# Interface replacements in a nanobody designed against a copper-binding protein

The target is a plastocyanin/azurin family copper-binding protein from Burkholderiaceae.

Target sequence: MQGHMQTQTQSPNAAVIRNFMFMPMAMTVKAGSTVTWKNLDGEPHTVVNDAGMFRSAALDQNDTYQFRFDKPGIYKIFCGIHPNMKQTITVQ

Starting nanobody, numbered sequentially along the chain: QVQLQESGGGLVQPGGSLRLSCAASGTIISSKSNGWYRQAPGKERELVASIGKSGRINYAESVEGRFTISRDNVKNTLYLQMNSLKPEDTAMYYCRDFDHLSWGQGTQVTVSS

All structures and outcomes here come from computed predictions, and none reflects a measured affinity.

## CDR3 and CDR2 around target P44 and I81

The first variant makes the replacement F98->N in the binder's CDR3 and is expected to be a much weaker binder than the starting design, which serves as the baseline. F98 rests against target P44 and I81, whereas the variant cannot be placed reliably on the target. A small, polar amide probably suits these nonpolar side chains poorly.

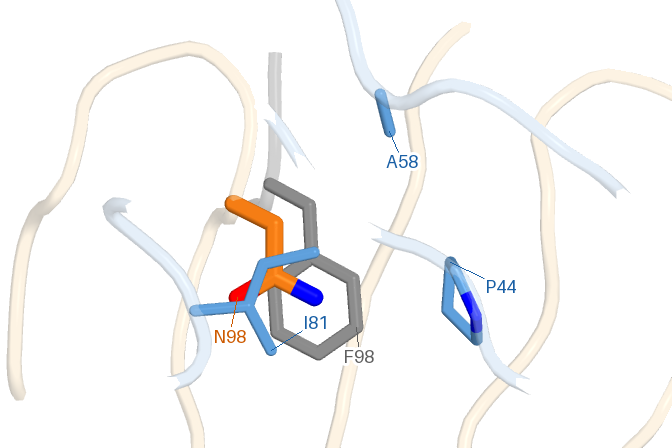
F98->N near target P44, A58 and I81, with the old side chain in gray, the new one in orange and target residues in blue. Here and below, any dashes link polar atoms that lie close in one sampled model; the discussion ignores those that don't recur across predictions.

In CDR2, N58->Y is predicted to be very harmful. Binder N58 hydrogen-bonds to the backbone of target G42 and lies against E43. The tyrosine variant has no dependable pose, so a poor fit of the larger ring against this loop is only an inference.

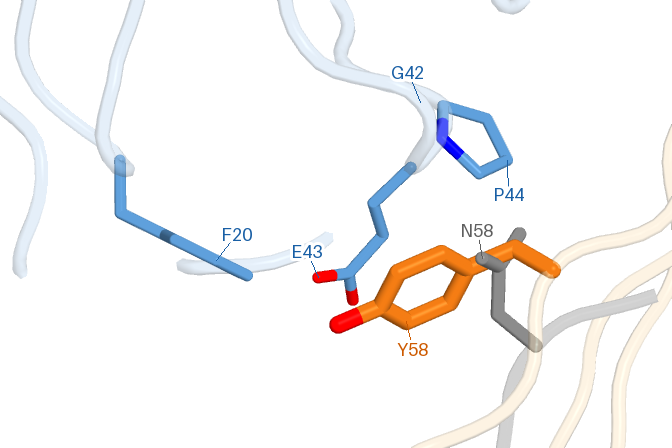
N58->Y beside target F20, G42, E43 and P44.

The predicted effect of R96->W in CDR3 is strongly negative. Binder R96 forms a hydrogen bond with the backbone of target G80, and with tryptophan the arrangement of the complex becomes uncertain. A rigid indole may be unable to reproduce the reach and bonding of arginine.

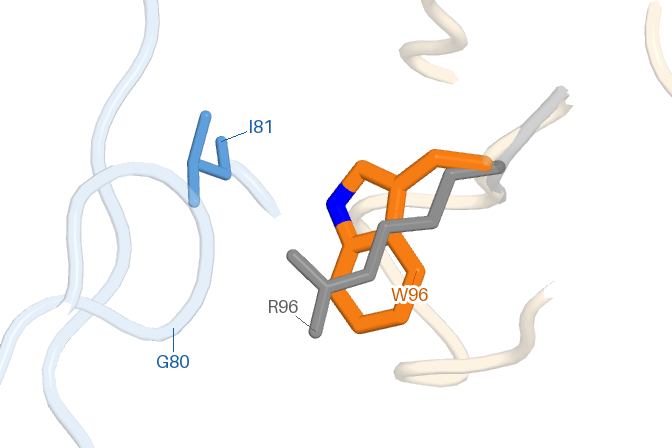
R96->W near target G80 and I81, with the variant overlaid on the baseline pose.

L101->Y, also in CDR3, is expected to hurt. The leucine sits against target R55 and G80, but the variant's model is too uncertain to assign contacts. This surface may accommodate a compact aliphatic group more easily than a long aromatic one.

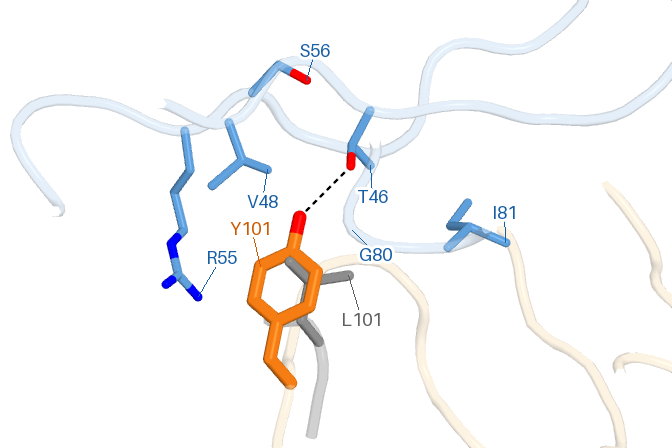
L101->Y among target T46, V48, R55, S56, G80 and I81.

The F98->L variant is far inferior by the score. No trustworthy pose emerges to show whether leucine can take over the packing on target P44 and I81. Because leucine is also nonpolar, the result suggests that the size or flat shape of the ring matters beyond its hydrophobicity.

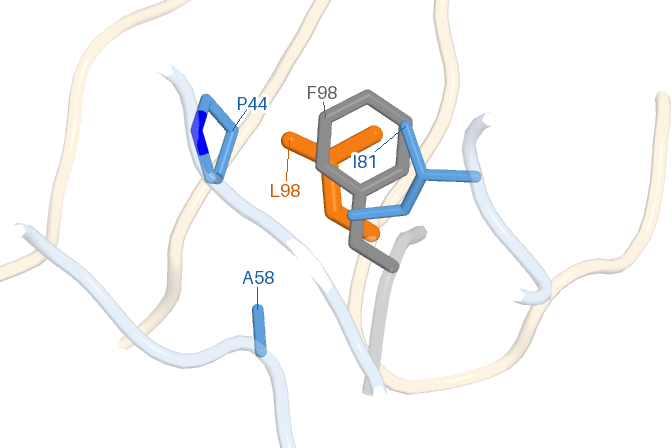
F98->L near target P44, A58 and I81.

F98->Y is predicted to be harmful, though less so than the other replacements at this position. Tyrosine preserves the packing on target P44 and I81, and the backbone of binder S54 gains a hydrogen bond to target D60. However, binder S33 loses its hydrogen bond to D60, binder Y37 loses its bond to the I81 backbone, and binder N58 no longer touches target E43. An aromatic ring seems to fit, while the added hydroxyl may shift the surrounding interface. The starting design remains the baseline.

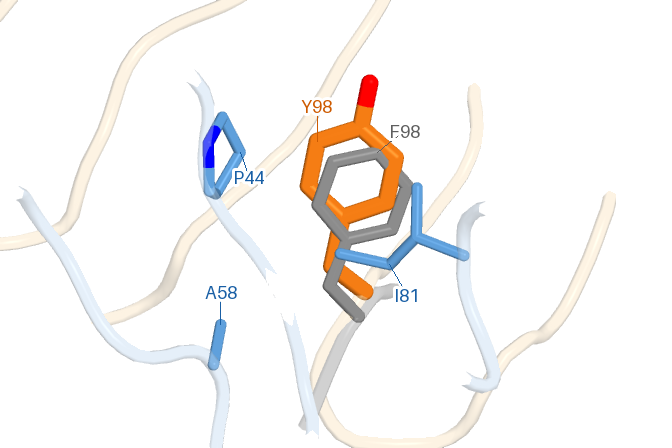
F98->Y near target P44, A58 and I81.

## The loops facing target R55 to D63

S54->R in CDR2 is expected to help, and the variant becomes the baseline. The serine only grazes target D60. With arginine, this position hydrogen-bonds to D60 through its own backbone, bonds to the backbone of target Q61 and forms a salt bridge with target D63. A long, positively charged side chain plausibly complements this acidic patch, reaching a carboxylate that serine cannot.

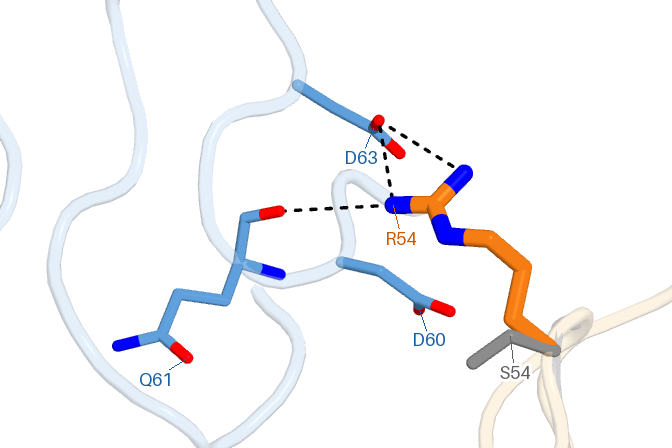
S54->R alongside target D60, Q61 and D63.

Adding S33->A in CDR1 gives a variant that is superior by the score, and the replacement is carried forward. The serine's hydrogen bond to target D60 gives way to alanine packing against target P44. Binder R54 now lies against D60 and forms a salt bridge with it, while binder L101 loses contact with target G80. One reading is that removing the hydroxyl frees D60 for a charged partner, which outweighs the lost hydrogen bond.

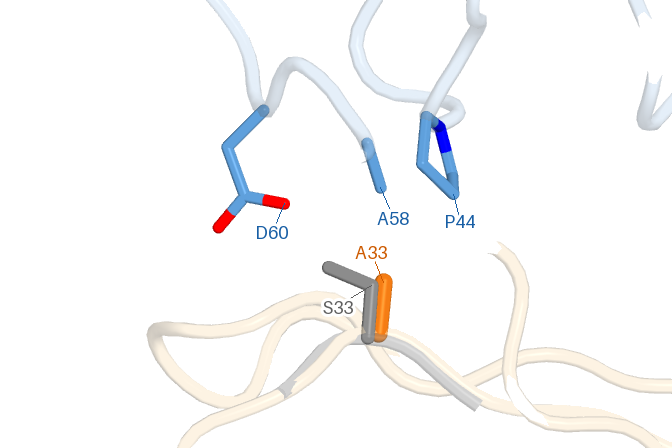
S33->A near target P44, A58 and D60.

R56->K in CDR2 is predicted to be harmless but brings no gain, so the baseline keeps arginine. Both side chains rest on target G42, but only arginine hydrogen-bonds to target Q61. That bond appears to contribute little, at least when a long, cationic side chain remains in place.

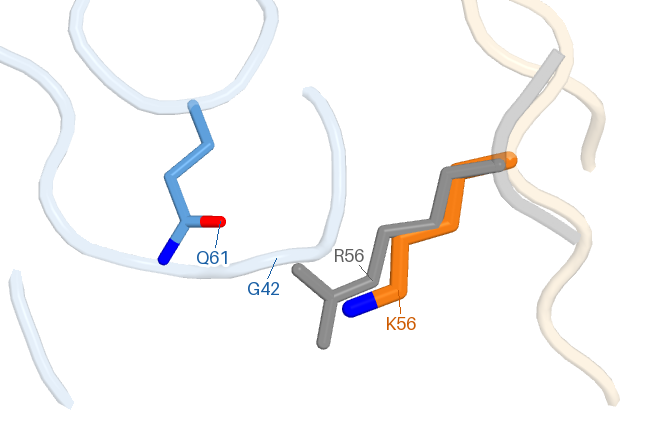
R56->K beside target G42 and Q61.

In CDR3, D99->S is expected to hurt considerably and is not adopted. Binder D99 lies against target A57, hydrogen-bonds to the backbone of A58 and uses its own backbone to bond with R55. The serine variant yields no reliable placement, leaving it unclear which of these interactions matters.

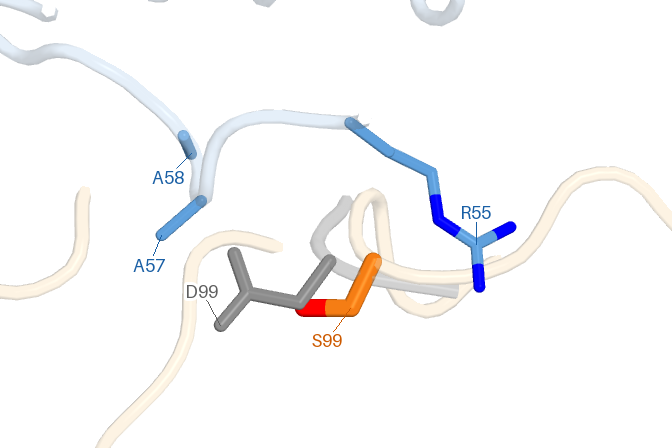
D99->S next to target R55, A57 and A58.

## CDR1 at the edge of the interface

With N34->F, the design is expected to be a stronger binder, and this replacement joins S54->R and S33->A in the baseline. Neither asparagine nor phenylalanine makes a persistent contact with the target, and binder A33 loses its packing on target P44. The contacts therefore do not explain the gain. The ring might support the loop from within the nanobody, but this is conjecture.

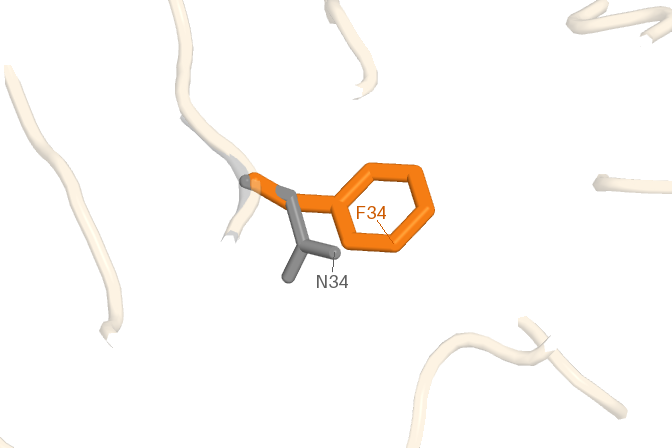
N34->F in the binder, with no target residue close enough to be drawn.

The predicted effect of S30->A is neutral, and the baseline retains serine. Neither residue engages the target consistently, so the hydroxyl appears to have no role at the interface.

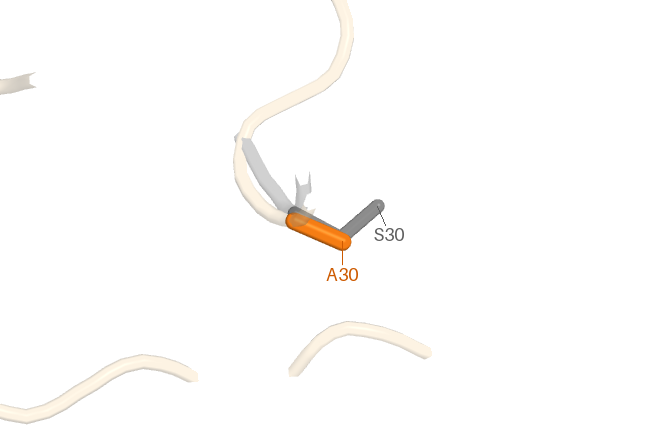
S30->A in the binder, with no target residue within drawing range.

## Positions across the three CDR loops

On the updated baseline, N58->Y is again far inferior by the score and is discarded. Here binder N58 only packs against target E43. Tyrosine keeps that contact, lies against target G42 and hydrogen-bonds to its backbone. Meanwhile, binder R56 loses its packing on G42, and binder A33 regains contact with target P44. The ring may crowd R56 away from the loop, which would fit a poor tolerance for bulk on both baselines. New contacts at the replaced residue need not improve the interface as a whole.

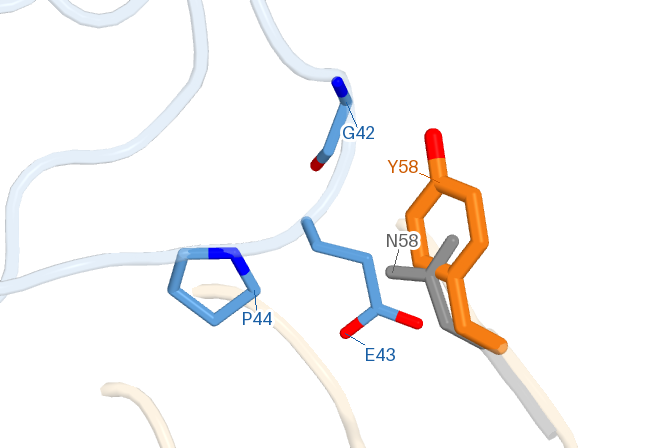
N58->Y beside target G42, E43 and P44.

R96->S is predicted to be highly harmful, so arginine stays. The hydrogen bond to the backbone of target G80 disappears, and serine finds no lasting contact of its own. Renewed packing of binder A33 on target P44 and of binder L101 on G80 does not compensate. Since both a small residue and bulky tryptophan fare poorly, this site probably depends on arginine's reach to G80, its charge, or both.

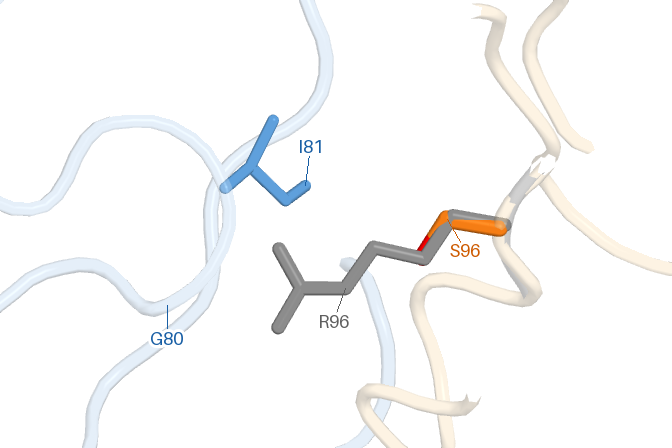
R96->S near target G80 and I81.

S30->R is expected neither to help nor to hurt, and the baseline is unchanged. Like serine and alanine at this position, arginine forms no stable interaction with the target. The contrast with S54->R suggests that added positive charge is useful when acidic partners lie within reach.

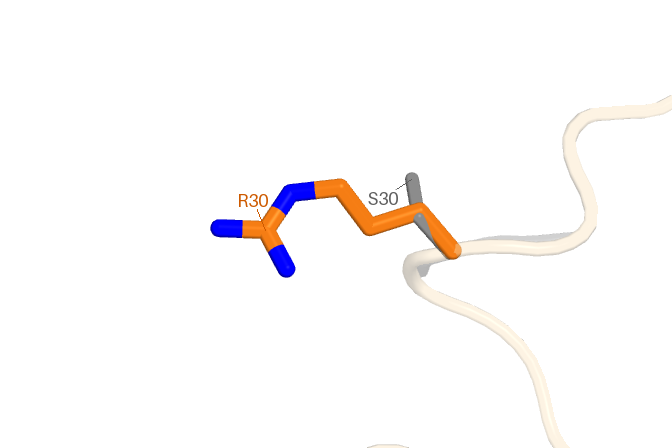
S30->R in the binder, with no target residue near enough to appear.

When D99->S is made on the baseline containing F34, its predicted effect is again strongly negative, and aspartate is retained. This time a pose is available: serine keeps the hydrogen bonds to target R55 and the A58 backbone but loses the packing on A57. Those bonds alone appear insufficient. The lost packing or the missing negative charge could account for both serine results, although this replacement cannot separate the two.

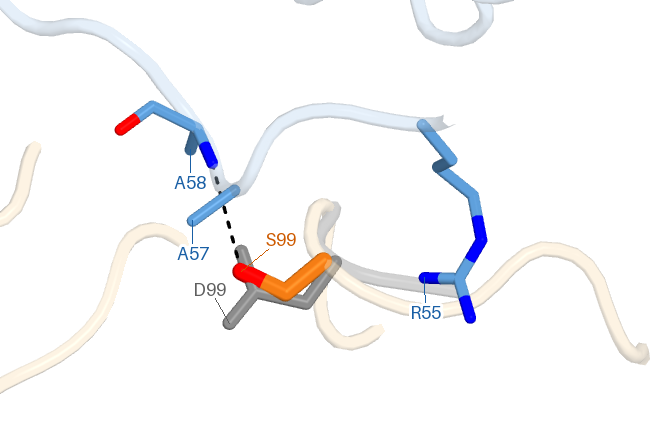
D99->S next to target R55, A57 and A58.

## The complete interface

The best design overall carries S33->A, N34->F and S54->R. It is expected to be a much stronger binder than the starting nanobody, and its interface is predicted with confidence.

Final sequence: QVQLQESGGGLVQPGGSLRLSCAASGTIISSKAFGWYRQAPGKERELVASIGKRGRINYAESVEGRFTISRDNVKNTLYLQMNSLKPEDTAMYYCRDFDHLSWGQGTQVTVSS

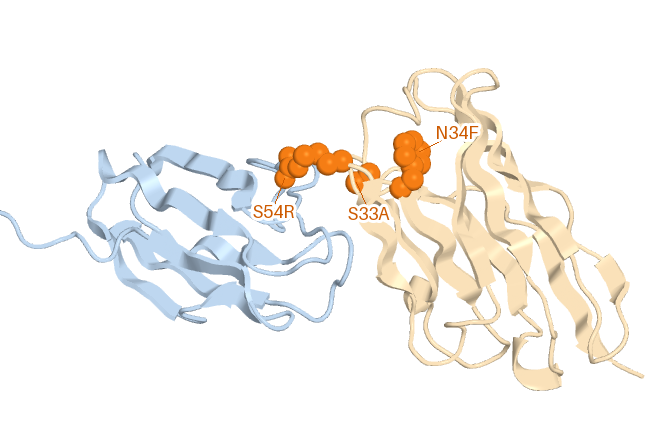
The whole final complex, with the target in pale blue, the binder in pale orange and the side chains that differ from the start as orange spheres.

At the target's acidic D60 and D63, the predictions favor long, positively charged side chains in CDR2. Binder R54 forms salt bridges with both, and binder K53, which no variant alters, also pairs with D63. Nearby, alanine is preferred to serine at binder position 33. Along target G42 and E43, binder position 56 accepts arginine or lysine, while position 58 favors compact asparagine over tyrosine.

Around target P44, G80 and I81, the predictions favor phenylalanine at binder position 98 for nonpolar packing and arginine at 96 to reach the G80 backbone. Framework residues also take part, with binder Y37 bonding to the I81 backbone and binder L47 resting on target H82, though their importance is untested. Along target R55 to A58, the preferred binder residues are aspartate at 99 and leucine at 101. Away from direct contact, phenylalanine is favored at binder position 34, and position 30 is indifferent to the residues tried.

The changes to avoid, by these predictions, are removing or hydroxylating the binder's F98 ring, shortening R96 or D99 to serine, and placing large aromatic side chains at binder positions 58, 96 or 101.